The target was a putative phage protein from Lactobacillaceae, annotated as a predicted DNA packaging protein.

Target sequence: MAVSLEDLKSSLRVDSEADDKLLSGYILAALQYIKNAIGTEDDAFYADASVTTLVDVATIALASGYYTFRTSLSLVQAFPVDLATNSIIAQLRGNYANYLAEKGAYDGDKST

Starting minibinder sequence: SSIEPAEKWLSFIKSLEDKEGVIEKAEEIFDELIKITKNENIKSIFKMLKEGTKKELEEMIEQGYPLEQIKQYLTIIQAAINFLVNQ

A model of the two together, with the target as the first chain:
């Protein structure tokens, strides 16, 4: 897991340990959402440092949104927490599609 | 590490009274972050966040989102800024 609990807590400026299990769960949920939105056909894409940093930022943003709105029952409509990551995911989807196309060209189109 | 533009973002959220000029102010703070950032990868991510934040704020304002939801969005972006300035 690229984003640590400490990373998220520092970014939110949360000092207490009271929500540690909740915050850890939000990191995992955020990462799964982000990877599913980009693509998981070849996880080697996610090993590149530039991709890792973008995924980490998106994970922080999305997990912080989950935490921020965890108790916002006073809102008439739920705030769509995924808005904070839309631009990052859009960029990474384009990068991933290009990555797969280039990989297929070099591998002689072994993929289906 | 320089945290001054990140503190400006928090002050920006706290001082926000209406939706007028919100995009321009956000862009000003991102421009400061971009200017002081030496790492090319992090600088590129701040440029992307600037463009994305502008786009999302334009959509939220067009759709009539209340100011409190605009502030909640900006609070989420603050967490992303805080993470990036510590990289």
């Amino acid at each position: 897991m690229a984003v640590s609990l400490e990373d998220l807590k520092s970014s939110l400026r949360v000092d207490s340990e009271a929500d540690d299990k909740l915050l850890s769960g939000y990191i995992l949920a955020a990462l799964q959402y982000i990877k599913n939105a980009i693509g998981t056909e070849d996880d080697a894409f996610y090993a590149d440092a530039s991709v890792t940093t973008l995924v980490d930022v998106a994970t922080i943003a999305l997990a912080s949104g989950y935490y921020t709105f965890r108790t916002s029952l006073s809102l008439v409509q739920a705030f769509p927490v995924d808005l904070a990551t839309n631009s990052i995911i859009a960029q990474l989807r384009g990068n991933y599609a290009n990555y797969l196309a280039e990989k297929g060209a070099y591998d002689g189109d072994k993929s289906t | 590490s320089s945290i001054e533009p990140a503190e400006k973002w928090l002050s920006f959220i706290k001082s926000l009274e209406d939706k007028e000029g919100v995009i321009e102010k956000a862009e000003e703070i991102f421009d400061e972050l971009i200017k002081i950032t030496k790492n090319e990868n992090i600088k590129s991510i701040f440029k992307m966040l600037k463009e994305g934040t502008k786009k999302e704020l334009e959509e939220m304002i067009e759709q009539g989102y209340p100011l409190e939801q605009i502030k909640q969005y900006l609070t989420i972006i603050q967490a992303a800024i805080n993470f990036l300035v510590n990289q």

All structures and binding changes described here were computational predictions rather than measurements.

## Variant 1: E56Q

Binder Glu56, in helix 3, lay against target Leu83 and Asn86 and hydrogen-bonded to the latter. With E56Q, predicted affinity rose sharply, and the variant became the incumbent. Gln56 contacted target Asp82 and Leu83 and hydrogen-bonded to the Leu83 backbone, while binder Tyr73 gained a hydrogen bond to Asp82. The neutral amide probably helped by removing a negative charge near that aspartate and by offering a donor to the backbone.

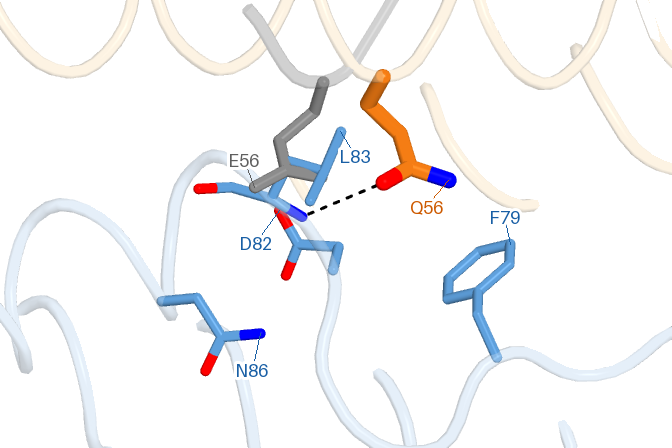
E56Q with target Phe79, Asp82, Leu83 and Asn86, showing the old side chain in gray, the new one in orange and target residues in blue. Each close-up shows one of several predicted models, with close polar atoms joined by dashes; only those that persist from model to model count as bonds in the text.

## Variant 2: E51S/Q72K

Binder Glu51, in helix 3, had no stable target contact, whereas Gln72, in helix 4, rested on target Thr68 and Phe69. Where E51S/Q72K was made, modelled affinity climbed, and both substitutions were carried forward. Ser51 remained off the interface and Lys72 kept the same partners, so the contacts did not explain the gain. A less negative binder may have suited the acidic target.

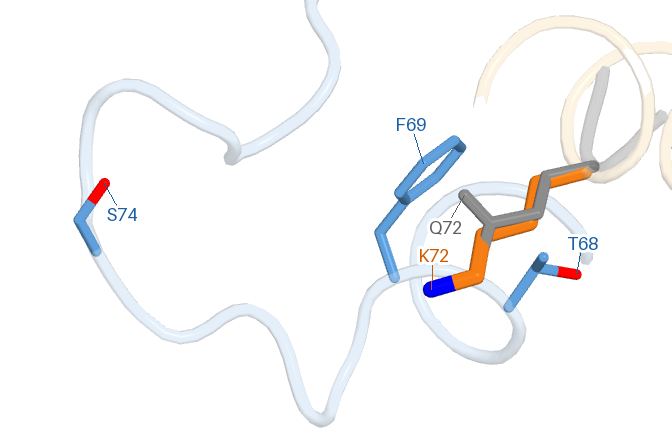
Q72K with target Thr68, Phe69 and Ser74.

## Variant 3: F83I

Binder Phe83, in helix 4, packed against target Asp7, Asp56, Val57 and Ile60. Once F83I was made, the binder was predicted to grip the target more loosely than the incumbent, which was retained. Ile83 reached only Val57 and Ile60. Binder Ala79 shifted from target Ser11 and Leu12 to Ile60, and binder Glu7 lost its salt bridge to target Arg13. The smaller, branched residue apparently could not span the surface covered by the ring.

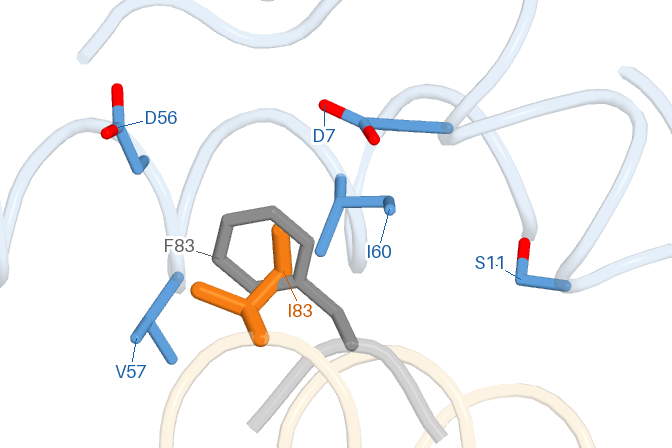
F83I with target Asp7, Ser11, Asp56, Val57 and Ile60.

## Variant 4: I42T/E59A

In binder helix 3, Ile42 grazed target Thr53 and Glu59 grazed target Leu83. The computed outcome of I42T/E59A was flat for binding, leaving the incumbent in place. Thr42 made no lasting contact, while Ala59 and binder Gln63 settled against target Phe79. Both substituted sites seemed too peripheral to matter much.

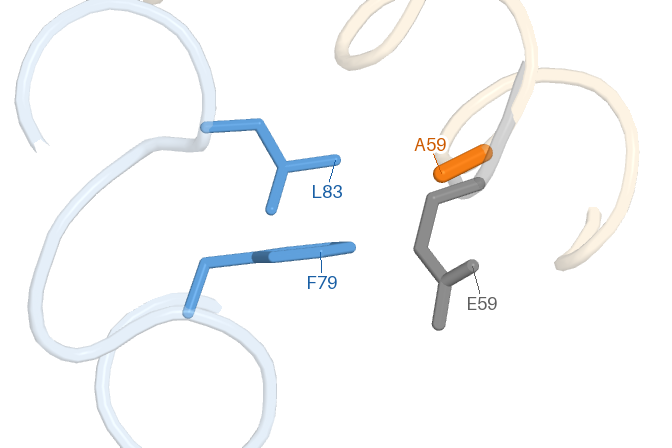
E59A with target Phe79 and Leu83.

## Variant 5: Q56V/K72W

Binder Gln56 contacted target Asp82 and Leu83, bonding to the latter's backbone, and binder Lys72 lay on target Thr68 and Phe69. The binder with Q56V/K72W fell far short of the incumbent in predicted binding and was discarded. The complex could not be modelled with confidence, so no new contacts could be assigned. Valine has no side-chain donor and tryptophan is much bulkier than lysine, so either might have been responsible.

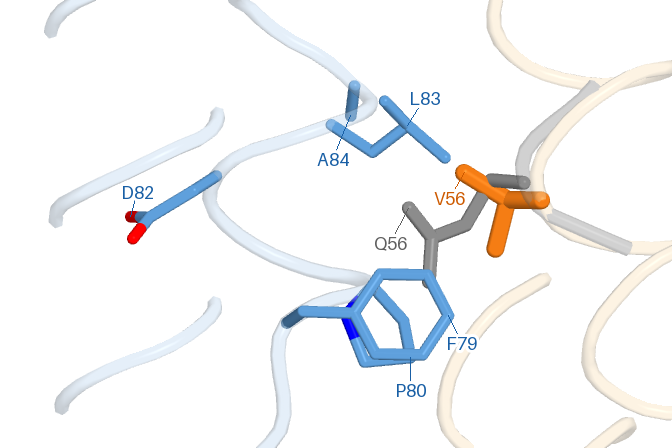
Q56V with target Phe79, Pro80, Asp82, Leu83 and Ala84.

## Variant 6: I76L

Binder Ile76, in helix 4, sat against target Ala61, Ser64, Gly65 and Phe69. Predicted binding after I76L was weaker, and isoleucine was kept. Leu76 retained only Ala61 and Gly65. Since these side chains are isomers, shape was the likely cause, with the β-branch better fitting the shallow surface formed by small target residues.

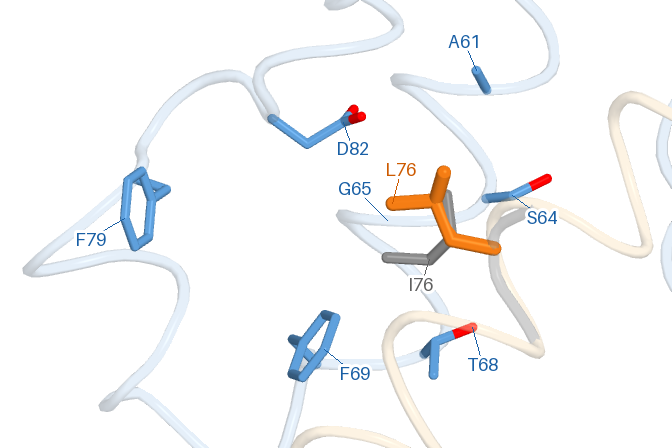
I76L with target Ala61, Ser64, Gly65, Thr68, Phe69, Phe79 and Asp82.

## Variant 7: Q56N/K72R

This variant altered binder Gln56, which engaged target Asp82 and Leu83, and binder Lys72, which met target Thr68 and Phe69. With Q56N/K72R, expected affinity fell steeply, so the incumbent stood. Asn56 hydrogen-bonded to the target's Leu83 backbone and Asn86, and Arg72 to its Thr68 backbone and Ser72. However, both Asn56 and binder Tyr73 were out of contact with target Asp82. The new hydrogen bonds seemingly did not compensate, although neither substitution could be blamed individually.

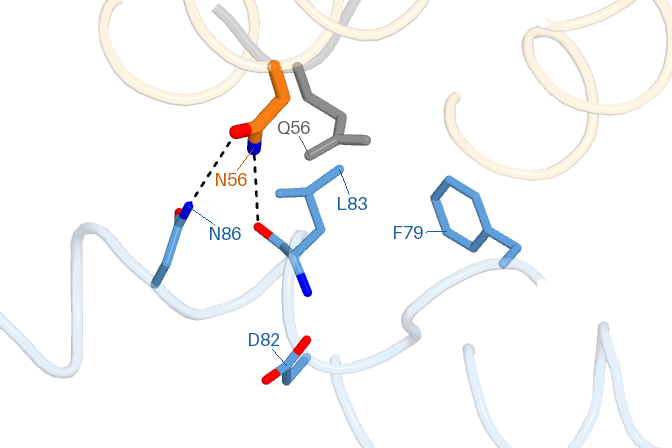
Q56N with target Phe79, Asp82, Leu83 and Asn86.

## Variant 8: F12L/Q78S

Binder Phe12, in helix 1, made no persistent target contact, and Gln78, in helix 4, only brushed target Ser11 and Arg13. Where F12L/Q78S was made, predicted affinity increased, and this became the incumbent. Leu12 stayed away from the target, Ser78 still brushed Ser11, and binder Glu59 gained contact with target Phe79. These small differences offered no clear explanation, though the binder's helices may have settled differently.

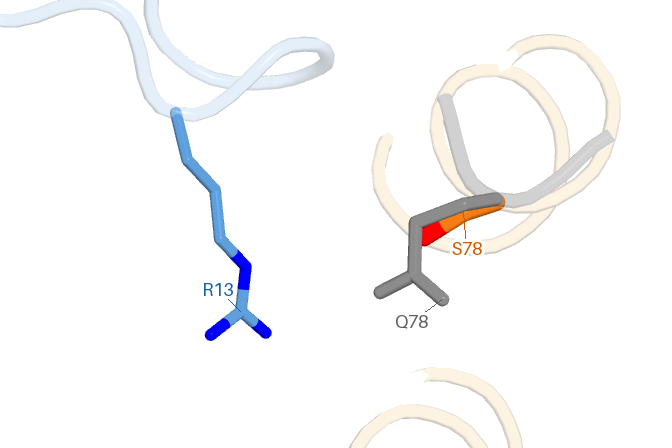
Q78S with target Arg13.

## Variant 9: F83Y/L84I

Binder Phe83 covered target Asp7, Asp56, Val57 and Ile60, and its neighbour Leu84 touched Val57. Once F83Y/L84I was made, the modelled grip was about as tight as that of the incumbent, which was kept. Tyr83 preserved the ring's contacts and added a hydrogen bond to Asp56, and Ile84 still met Val57. Binder Ile45 and Met48 lost contact with target Thr53 and Ile88, respectively. The site appeared to accept either ring, with no net benefit from the paired change.

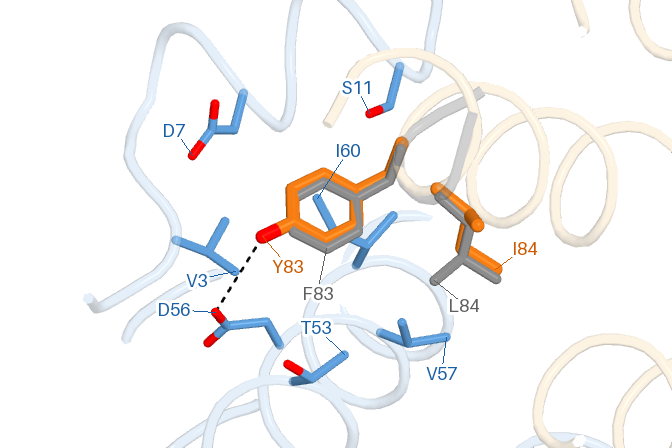
F83Y/L84I with target Val3, Asp7, Ser11, Thr53, Asp56, Val57 and Ile60.

## Variant 10: E7T/N82A

Binder Glu7, in helix 1, formed a salt bridge with target Arg13, and binder Asn82, in helix 4, hydrogen-bonded to the backbone of target Ser11. The computed effect of E7T/N82A on binding was negative, and the pair was dropped. Thr7 had no regular partner, and Ala82 touched Ser11 without bonding to it. Losing either polar link, or both, plausibly accounted for the decline.

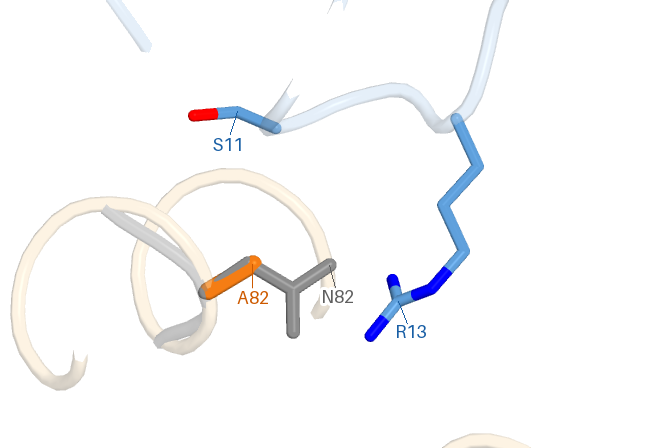
N82A with target Ser11 and Arg13.

## Variant 11: Q56A/F83L

Binder Gln56 now contacted target Phe79 as well as Asp82 and Leu83, while binder Phe83 occupied its patch around target Val57. The binder with Q56A/F83L was predicted to underperform the incumbent by a wide margin and was set aside. Ala56 touched target Pro80 and Leu83 without a hydrogen bond, and binder Tyr73 lost its bond to Asp82. Binder Leu83 reached only target Asp56 and Ile60. Two separate anchors had probably been weakened together.

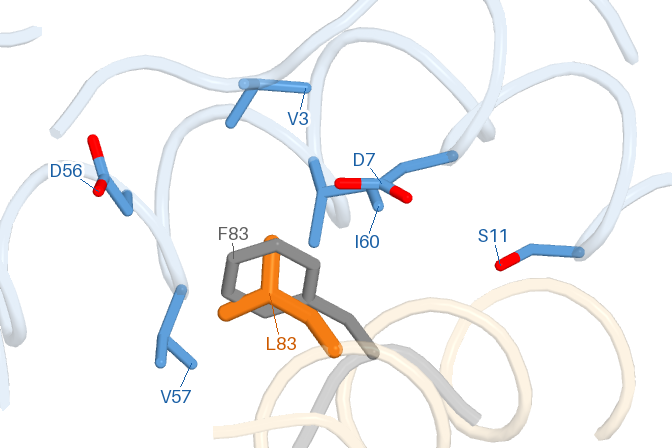
F83L with target Val3, Asp7, Ser11, Asp56, Val57 and Ile60.

## Variant 12: E59M/L84S

Binder Glu59 rested on target Phe79, and binder Leu84 on target Val57. Modelled binding after E59M/L84S was essentially the same, and the incumbent remained. Met59 found no consistent partner, Ser84 only skimmed Val57, and binder Gln56 lost contact with Phe79. These interactions therefore seemed to contribute little.

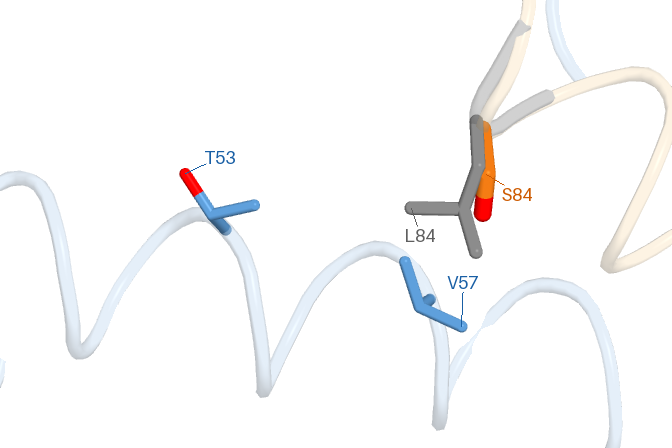
L84S with target Thr53 and Val57.

## Variant 13: Q63M/Y73W

Binder Gln63, in helix 3, lightly touched target Phe79, and Tyr73, in helix 4, packed against and hydrogen-bonded to target Asp82. With Q63M/Y73W, predicted affinity dropped sharply, and neither substitution was adopted. Met63 made no stable contact, Trp73 met Asp82 without the hydrogen bond, and binder Gln56 and Glu59 lost Phe79. Removal of the tyrosine hydroxyl was the likelier cause, though it was not tested alone.

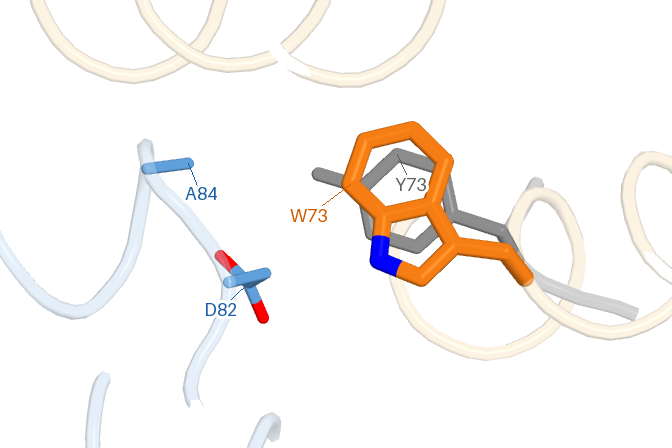
Y73W with target Asp82 and Ala84.

## Variant 14: M48A/Y65L

Binder Met48, in helix 3, lay against target Ile88 and Gln91, and the binder loop residue Tyr65 against target Val76. Where M48A/Y65L was made, computed affinity fell far below that of the incumbent, which was retained. Ala48 no longer engaged the target, and Leu65 only grazed its Leu75 and Phe79. Smaller side chains presumably buried less surface at both sites, but their shares of the loss were unresolved.

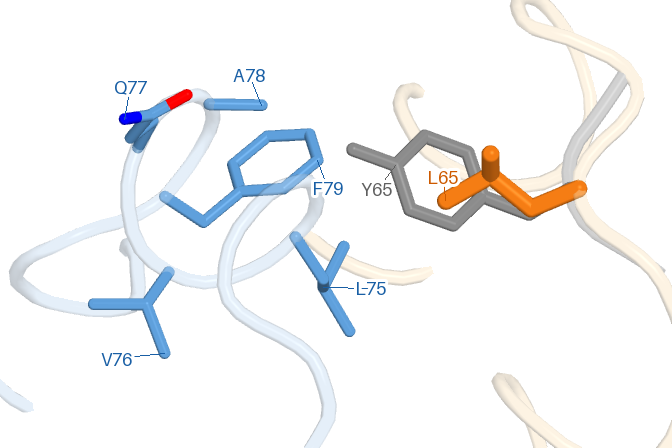
Y65L with target Leu75, Val76, Gln77, Ala78 and Phe79.

## Variant 15: I61L/Q63N

In binder helix 3, Ile61 had no regular target partner and Gln63 made glancing contact with target Phe79. Once I61L/Q63N was made, the binder was expected to hold the target about as tightly as the incumbent, and so did not replace it. Neither new residue engaged the target, and binder Glu59 lost Phe79, again suggesting that this edge of the interface was permissive.

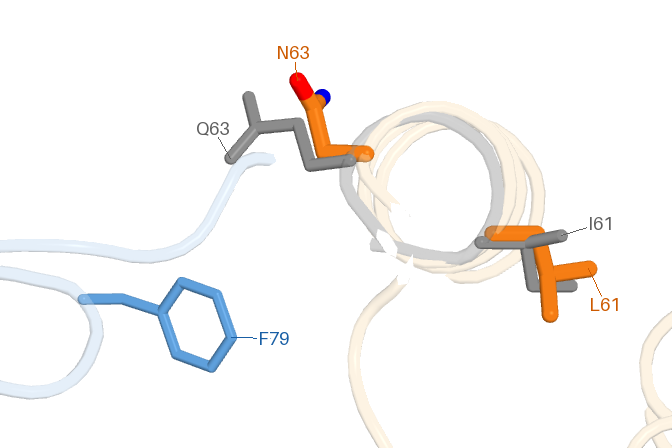
I61L/Q63N with target Phe79.

## Variant 16: Q56K/Q63D

Binder Gln56 contacted target Phe79, Asp82 and Leu83 and bonded to the Leu83 backbone, while binder Gln63 skirted Phe79. The computed outcome of Q56K/Q63D was strongly negative for binding, and the incumbent stood. Lys56 touched target Pro80 and Leu83 and formed a salt bridge with Asp82, but the backbone bond disappeared, as did binder Tyr73's interactions with Asp82. Asp63 had no stable partner. The salt bridge was probably a poor exchange for that network, although the added acid may also have contributed.

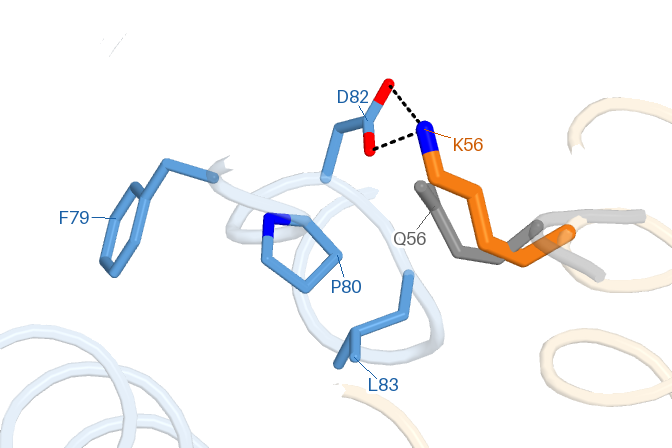
Q56K with target Phe79, Pro80, Asp82 and Leu83.

## Variant 17: G52N/Q63S

In binder helix 3, Gly52 lay at the margin of target Leu83 and Ala84, and Gln63 at that of target Phe79. The binder with G52N/Q63S roughly matched the incumbent in predicted binding and was not carried forward. Asn52 packed against Leu83 and Ala84, while Ser63 made no lasting contact. Binder Met48 moved from target Gln91 to Ala84, and binder Gln56 and Glu59 lost target Asp82 and Phe79, respectively. Gains and losses may have cancelled.

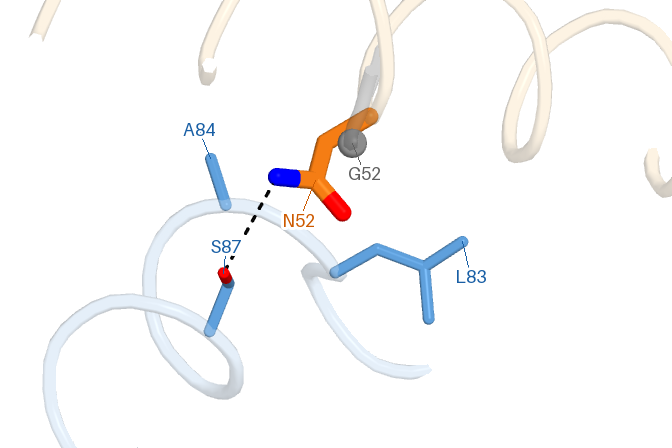
G52N with target Leu83, Ala84 and Ser87.

## Variant 18: N82L/F83L

Binder Asn82 bonded to the backbone of target Ser11, and binder Phe83 spanned target Asp7, Asp56, Val57 and Ile60. Predicted binding after N82L/F83L was much weaker, and the variant was rejected. Leu82 merely brushed Ser11, and Leu83 kept only Asp56 and Ile60. As with F83I, binder Glu7 lost target Arg13, and binder Ala79 left target Ser11 and Leu12. Removing both the amide and the ring likely loosened this end of helix 4.

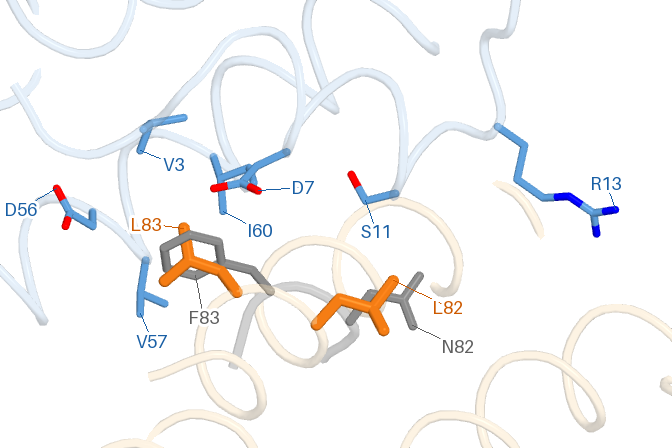
N82L/F83L with target Val3, Asp7, Ser11, Arg13, Asp56, Val57 and Ile60.

## Requirements of the interface

The best design was variant 8, carrying F12L/E51S/E56Q/Q72K/Q78S. Its interface was modelled with confidence, and its predicted binding far exceeded that of the starting design.

Final sequence: SSIEPAEKWLSLIKSLEDKEGVIEKAEEIFDELIKITKNENIKSIFKMLKSGTKKQLEEMIEQGYPLEQIKKYLTIISAAINFLVNQ

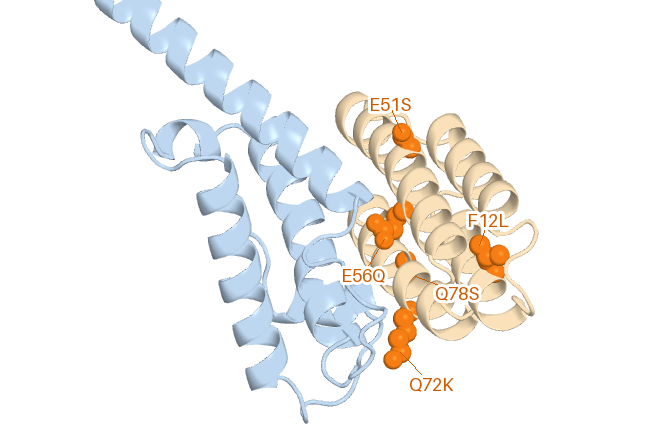
The final complex, with the target in pale blue, the binder in pale orange and side chains differing from the start as orange spheres.

Around target Asp82 and Leu83, the predictions favored glutamine at binder position 56, bonding to the backbone, together with tyrosine at 73, bonding to the aspartate. Glutamate at 56 was clearly inferior, and every variant that replaced Gln56 or Tyr73 fared far worse, though each carried a second substitution.

The predictions also favored an aromatic ring at binder position 83, over target Val57 and Ile60, and isoleucine at 76, against target Ala61, Ser64, Gly65 and Phe69. Paired substitutions gave less direct support to large side chains at binder Met48 and Tyr65, to the polar links from binder Glu7 and Asn82 to target Arg13 and Ser11, and to lysine at binder position 72. Binder positions 42, 52, 59, 61, 63 and 84 each tolerated at least one change.

The changes to avoid, according to the predictions, were aliphatic replacements for binder Phe83, leucine in place of binder Ile76, and new hydrogen bonds or salt bridges obtained at the expense of the network around target Asp82.